# Fitting a nanobody to a Pseudomonadota toxin

How can a binder grip a surface where oily and charged side chains lie close together? This largely helical site on a toxin from Pseudomonadota poses that problem: covering hydrophobic groups releases water, but burying a charge without a partner is costly.

Target sequence: MLKIHTQALAKQDLKNIWLYSFNNWGEVQADRYFDELNAAFALIAENPELGFACDYIREGYRQFHINRHLVFYRVTATKIHIVRVLHDSMNYTAHL

Starting nanobody: QLQLVESGGGLVQAGGSMRLSCAASGTVDLYYAGWHRQAPGKQRELVARIIFGVISYDDSVKGRFTISRDNTKNTVYLQMNSLKVEDTAVYYCAANDDDNDFLILRYFYWGQGTQVTVSS

Predicted starting complex, target first:
Amino acid sequence: MLKIHTQALAKQDLKNIWLYSFNNWGEVQADRYFDELNAAFALIAENPELGFACDYIREGYRQFHINRHLVFYRVTATKIHIVRVLHDSMNYTAHL
Amino acid sequence: QLQLVESGGGLVQAGGSMRLSCAASGTVDLYYAGWHRQAPGKQRELVARIIFGVISYDDSVKGRFTISRDNTKNTVYLQMNSLKVEDTAVYYCAANDDDNDFLILRYFYWGQGTQVTVSS
């Protein structure tokens, strides 16, 4: 099982997601949404090929849809790199 | 690997004060830091936490307890005032660090715990 590494921009994405959820729906809902994101990360760690290949956006990238967000990641020999976590309404090309 | 060492626990009379410390080793930044407690026969419960700069408290300790951290010493504190007998528990420090996948909150590093006993 490959170890997950969350890249700096993805960490900022996750922080913004939690804060947005907290400010709009409160702490319980923000934590619950993070539980869903954690479950998605765990699924990717167990099955790195689970996400759809999106080489047309960036070579070697895969995307996994969870709730209202897409997890963009790439797989190396030793790690799964979480590159971005973007809202599903965003223009992904502009942010990748 | 992140290691957490709690200190500051002991015996105190009701109405008294006590400060717990949690020294973290091997890290520069903590994204999640919190204090949990476990009273005899009860499940471990969250007391106070700092997550993404947001501080929150369990209702039972609001106004009496204050969580803080000193980033220069990589230490998290719990100032406990107006202590009650029902605050008696083993207090555990929990944290995550920058070198870990902090989104996966289920892999908190935990200290060994420090006993707090409040006598009437």

Every binding verdict here is computed from predicted structures, and nothing is measured. Numbering is sequential along each chain rather than by antibody convention. Replaced residues belong to the binder, and the residues they touch belong to the target. Each mutant is made from, and compared with, the best design so far, called the template.

## 1. R49W

Arg49 in CDR2 forms salt bridges with Glu27 and Asp31. Does R49W make the binder less effective?

Result: Yes, predicted binding is far weaker. No reliable pose emerges, probably because neutral tryptophan cannot pair with the two carboxylates.

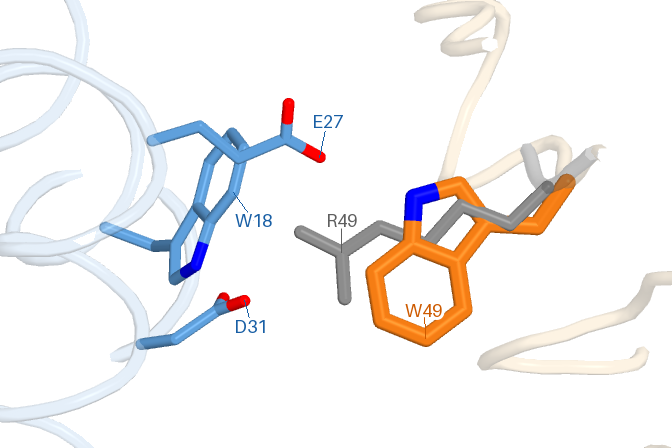
R49W overlaid on the template's pose, with the old side chain gray, the new one orange, and target Trp18, Glu27 and Asp31 blue. Each close-up shows one of several predicted models, with close polar atoms joined by dashes; only those that persist from model to model count as bonds in the text.

## 2. I51L/I104L

Ile51 in CDR2 touches Trp18, and Ile104 in CDR3 touches Asn38. Does I51L/I104L bring stronger binding?

Result: Yes, stronger binding is predicted, and this mutant becomes the template. Leu51 stays on Trp18, while Leu104 reaches Leu14, Phe34 and Leu37 as well as Asn38. Branching farther from the backbone may suit this hydrophobic patch, though neither replacement is tested alone.

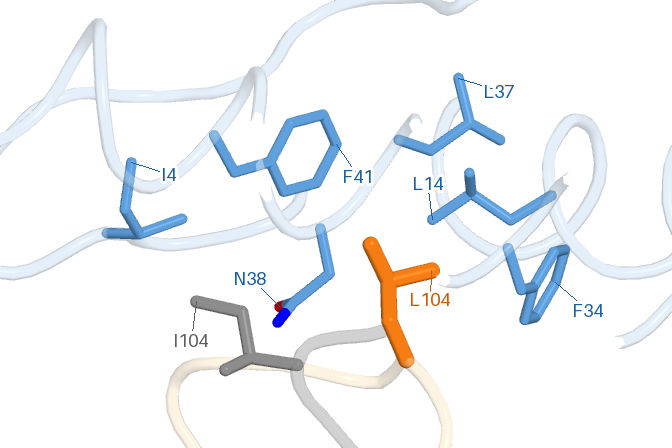
I104L with target Leu14, Phe34, Leu37 and Asn38.

## 3. D101I/Y107L

In CDR3, Asp101 rests against Ile4, while Tyr107 has no lasting target contact. With D101I/Y107L as the only difference, would binding stay the same?

Result: No, it is predicted to increase, and both replacements carry forward. Ile101 meets Thr6, Lys11 and Leu14, Leu107 finds no steady partner, and binder Asp98 loses its backbone hydrogen bond to Lys11. Exchanging a charge for hydrocarbon packing plausibly helps, but Leu107 could contribute indirectly.

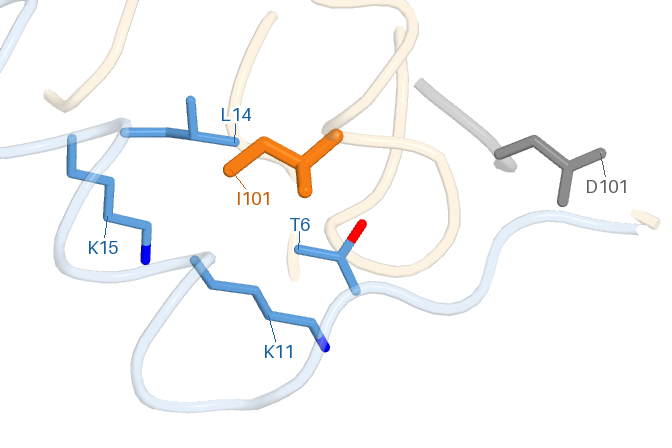
D101I with target Thr6, Lys11 and Leu14, the old binder overlaid on the new pose.

## 4. F52V

Phe52 in CDR2 lies against Lys15, Trp18 and Phe34. Does F52V impair binding?

Result: Yes, modelled binding falls sharply. Val52 keeps Lys15 and Trp18 and adds Leu19, and binder Tyr31 now touches Lys15. Valine misses Phe34, however, and probably cannot fill the space the ring occupies.

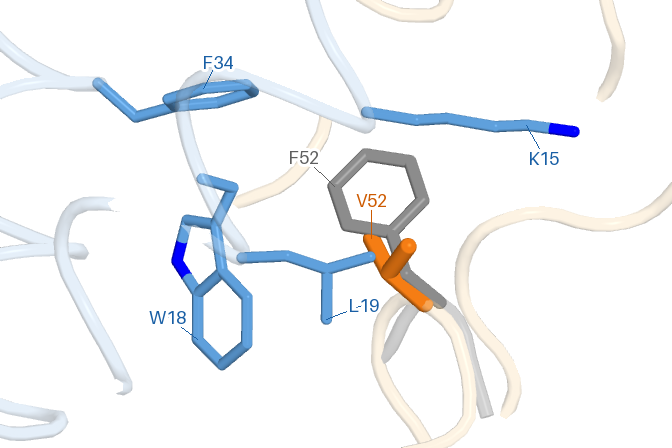
F52V with target Lys15, Trp18, Leu19 and Phe34.

## 5. R49Y/L103N

Arg49 pairs with Glu27 and Asp31, and Leu103 in CDR3 makes a backbone hydrogen bond to Asn38. Does R49Y/L103N strengthen binding?

Result: No, predicted binding weakens greatly, with no dependable pose. Losing the salt bridges is a likely cause, although this mutant cannot separate the two replacements.

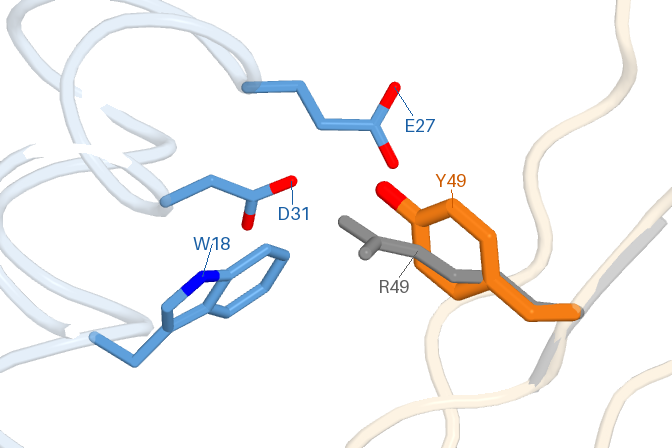
R49Y overlaid on the template's pose, with target Trp18, Glu27 and Asp31.

## 6. F52R/D98S

Phe52 contacts Lys15, Trp18 and Phe34, while Asp98 in CDR3 touches Lys11. Would F52R/D98S leave binding unchanged?

Result: No, computed binding drops steeply, and the binder's placement is uncertain. Arginine would bring positive charge near Lys15 while serine removes negative charge near Lys11, and either could hurt.

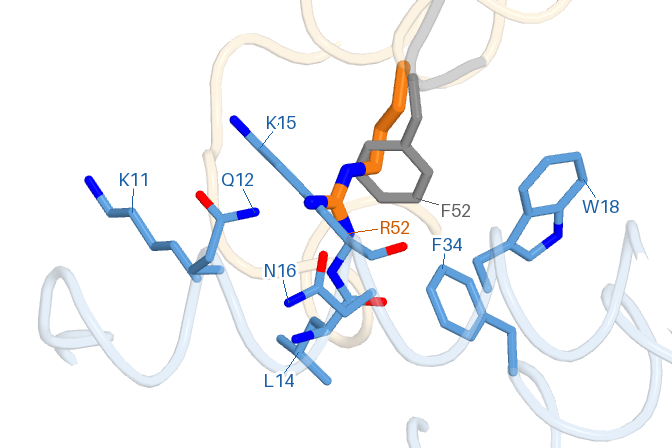
F52R overlaid on the template's pose, with target Lys15, Trp18 and Phe34.

## 7. R49Y

Arg49 bridges Glu27 and Asp31. Does R49Y alone make the binder less effective?

Result: Yes, it is predicted to be far less effective, again without a trustworthy pose. This replacement is damaging even without L103N, which suggests that a hydroxyl cannot stand in for arginine's charge.

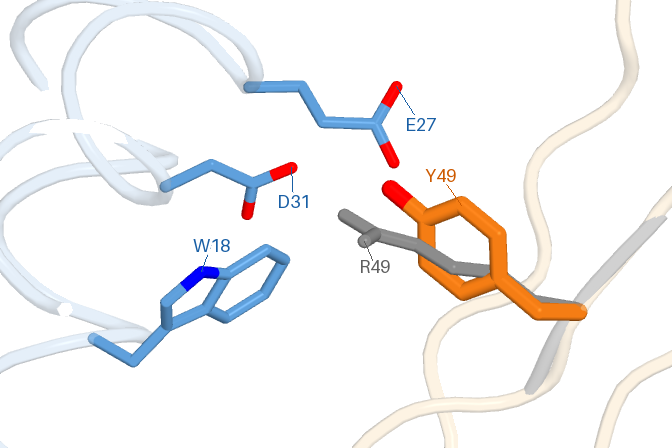
R49Y superimposed on the template's pose beside target Trp18, Glu27 and Asp31.

## 8. V54Y

Val54 in CDR2 sits against Trp18 and Phe22. Does V54Y bring tighter binding than the template's?

Result: No, much weaker binding is expected. Tyr54 touches the same two rings, while binder Phe102 loses its backbone hydrogen bond to Asn38. The extra bulk may shift the binder enough to disturb CDR3.

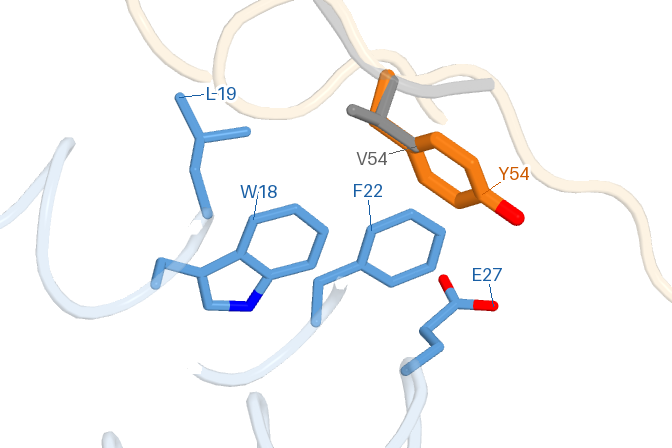
V54Y with target Trp18 and Phe22.

## 9. V54M/S56Y

Val54 touches Trp18 and Phe22, and nearby Ser56 hydrogen-bonds to Glu27. If V54M/S56Y were the only change, would binding hold steady?

Result: No, a large decrease is predicted. Met54 keeps both rings and adds Leu19, whereas Tyr56 leans on Glu27 without the hydrogen bond. That loss, or crowding at either position, could be responsible.

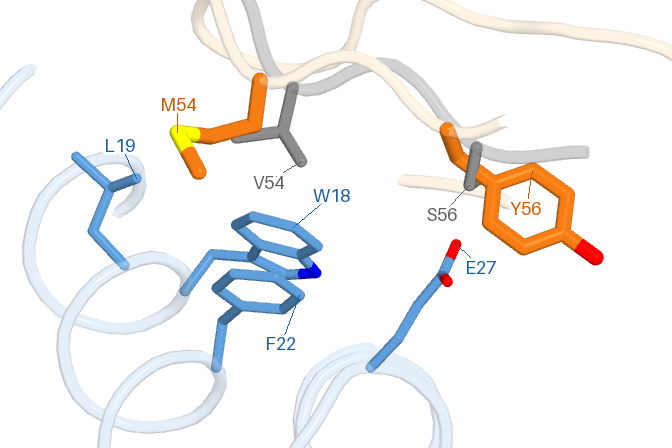
V54M/S56Y with target Trp18, Leu19, Phe22 and Glu27.

## 10. S56Y

Ser56 in CDR2 supplies a hydrogen bond to Glu27. Does S56Y by itself weaken binding?

Result: Yes, computed binding is far weaker. Tyr56 again touches Glu27 without bonding to it, probably because its hydroxyl sits too far from the backbone. S56Y could thus account for the previous result, leaving the effect of V54M unresolved.

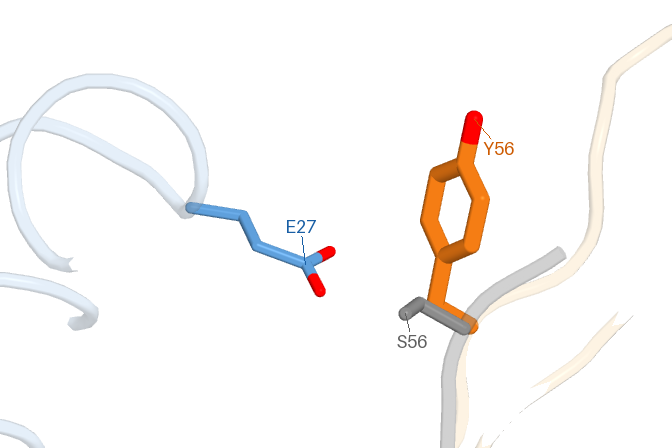
S56Y with target Glu27.

## 11. R106K

Arg106 in CDR3 lies against Asn38. Does R106K produce stronger binding?

Result: Yes, predicted binding improves, making this the new template. Lys106 keeps the positive charge but only grazes Asn38, so the contacts do not explain the gain.

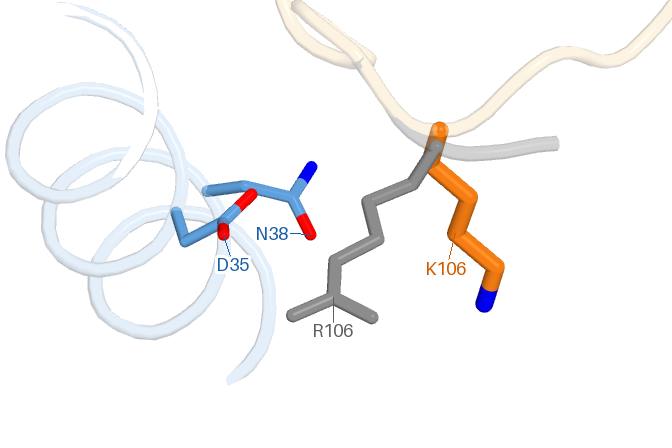
R106K with target Asp35 and Asn38.

## 12. F52Y

Phe52 nestles among Lys15, Trp18 and Phe34. Would binding remain the same with F52Y?

Result: No, it is expected to decrease. Tyr52 retains all three partners, but binder Leu104 loses Leu14, Leu37 and Asn38. Accommodating the hydroxyl may pull CDR3 off its patch.

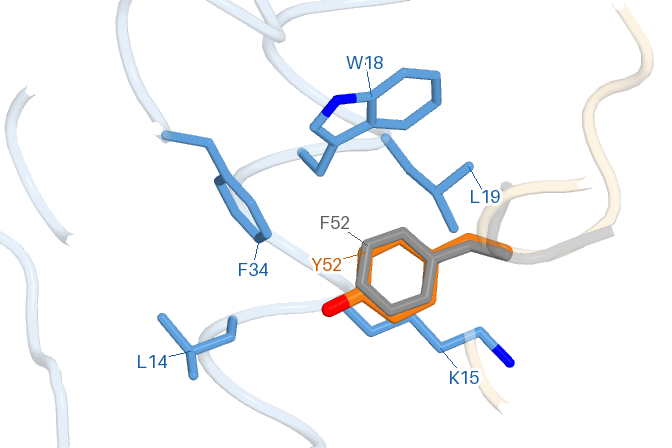
F52Y with target Lys15, Trp18 and Phe34.

## 13. L51V/F102P

Leu51 touches Trp18. Phe102 in CDR3 covers Ile4 and Phe41 and makes a backbone hydrogen bond to Asn38. Does L51V/F102P render the binder less effective?

Result: Yes, modelled binding declines. Val51 keeps Trp18, and Pro102 keeps Phe41 and the hydrogen bond but misses Ile4. Elsewhere in the binder, Ile101 loses Thr6 and Leu104 loses Leu14 and Phe41, while Phe52 gains Leu19 and Asp98 forms a salt bridge with Lys11. Looser CDR3 packing seems to outweigh these gains.

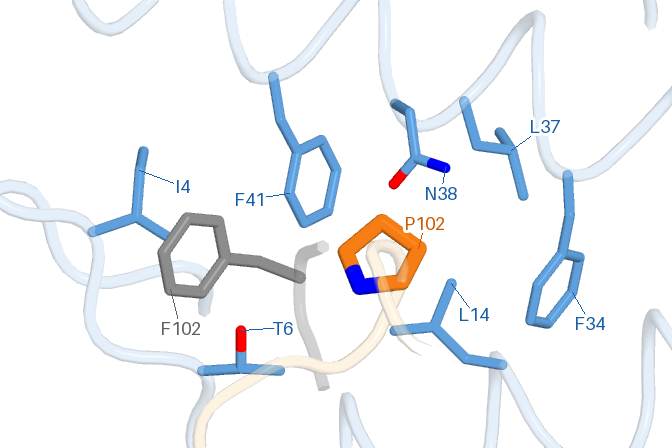
F102P with target Ile4, Asn38 and Phe41.

## 14. D98E/F102T

Asp98 only brushes Lys11, while Phe102 engages Ile4, Phe41 and Asn38. Does D98E/F102T improve binding?

Result: No, predicted binding weakens. Glu98 reaches Lys11, but Thr102 holds only Phe41. Binder Leu104 loses Leu14 and Leu37, and binder Leu105 loses Phe34. Small, polar threonine may support the loop poorly, though D98E could share responsibility.

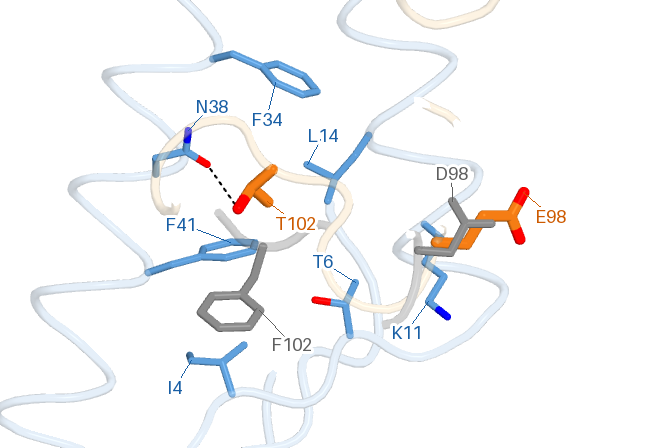
D98E/F102T with target Ile4, Lys11, Asn38 and Phe41.

## 15. R49M/L105E

Arg49 pairs with Glu27 and Asp31, and Leu105 in CDR3 rests on Asp31 and Phe34. Would binding be unaffected by R49M/L105E?

Result: No, it is predicted to fall greatly, and no convincing pose is found. Removing a positive charge and adding a negative one near Asp31 probably both work against this acidic patch.

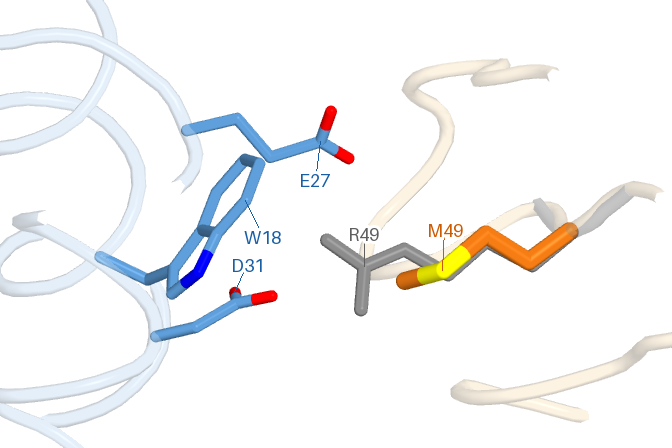
R49M overlaid on the template's pose, with target Trp18, Glu27 and Asp31.

## 16. L51Y/F102Y

Leu51 meets Trp18, and Phe102 meets Ile4, Phe41 and Asn38. Does L51Y/F102Y reduce binding?

Result: Yes, a large reduction is predicted. Both tyrosines preserve their predecessors' contacts, including the backbone hydrogen bond to Asn38, so the contacts leave the loss unexplained.

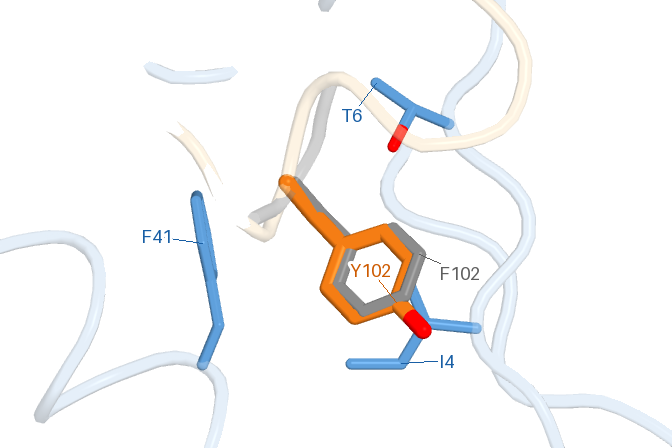
F102Y with target Ile4, Thr6 and Phe41.

## 17. D98N/F102V

Asp98 skims Lys11, and Phe102 spans Ile4 and Phe41 while bonding to Asn38. Does D98N/F102V give stronger binding?

Result: No, computed binding is weaker. Asn98 hardly touches Lys11, and Val102 contacts Asn38 and Phe41 but lacks Ile4 and the hydrogen bond. In the same loop, Ile101 loses Thr6, Leu103 its bond to Asn38, and Leu104 its contact with Leu14. A smaller residue at 102 may again unsettle CDR3, although its effect is not isolated.

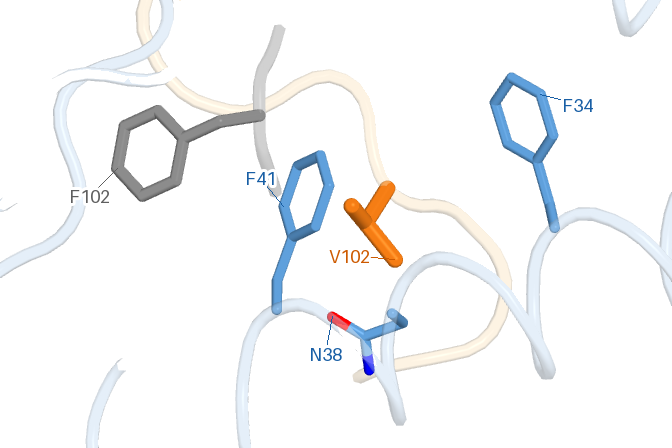
F102V with target Phe34, Asn38 and Phe41, the old binder overlaid on the new pose.

## What this target wants

The best design is mutant 11, which carries I51L/D101I/I104L/R106K/Y107L. It is predicted to bind far better than the starting nanobody, with a confidently modelled interface.

Final sequence: QLQLVESGGGLVQAGGSMRLSCAASGTVDLYYAGWHRQAPGKQRELVARILFGVISYDDSVKGRFTISRDNTKNTVYLQMNSLKVEDTAVYYCAANDDDNIFLLLKLFYWGQGTQVTVSS

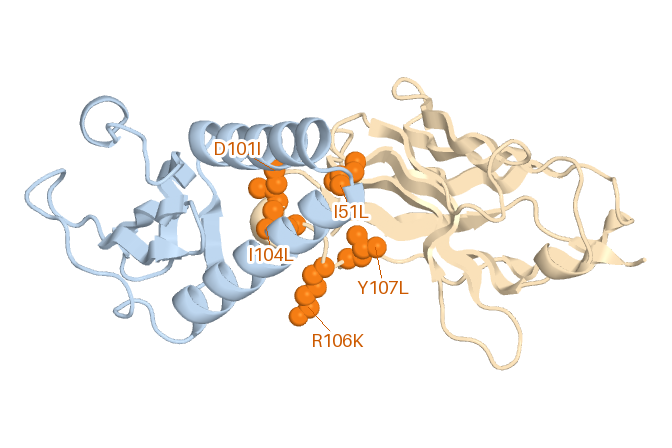
The final complex, with the target pale blue, the binder pale orange, and side chains that differ from the start as orange spheres.

In CDR2, the predictions favor Arg49 for its charge pairing with target Glu27 and Asp31, and small Ser56 for its hydrogen bond to Glu27. Around target Trp18, they favor the plain aromatic ring of Phe52, flanked by aliphatic Leu51 and compact Val54.

In CDR3, they favor hydrophobic Ile101, Phe102, Leu104 and Leu105 over target Ile4, Leu14, Phe34, Leu37 and Phe41, with backbone hydrogen bonds from binder positions 102 and 103 to Asn38. These preferences rest on paired replacements. Lysine is preferred to arginine at 106, for no evident reason.

The predictions argue against removing the charge at binder position 49, shrinking or hydroxylating the ring at 52, putting tyrosine at 54 or 56 and, less certainly, shrinking 102. A replacement can keep all its own contacts and still disturb another loop, so each should be judged across the whole interface.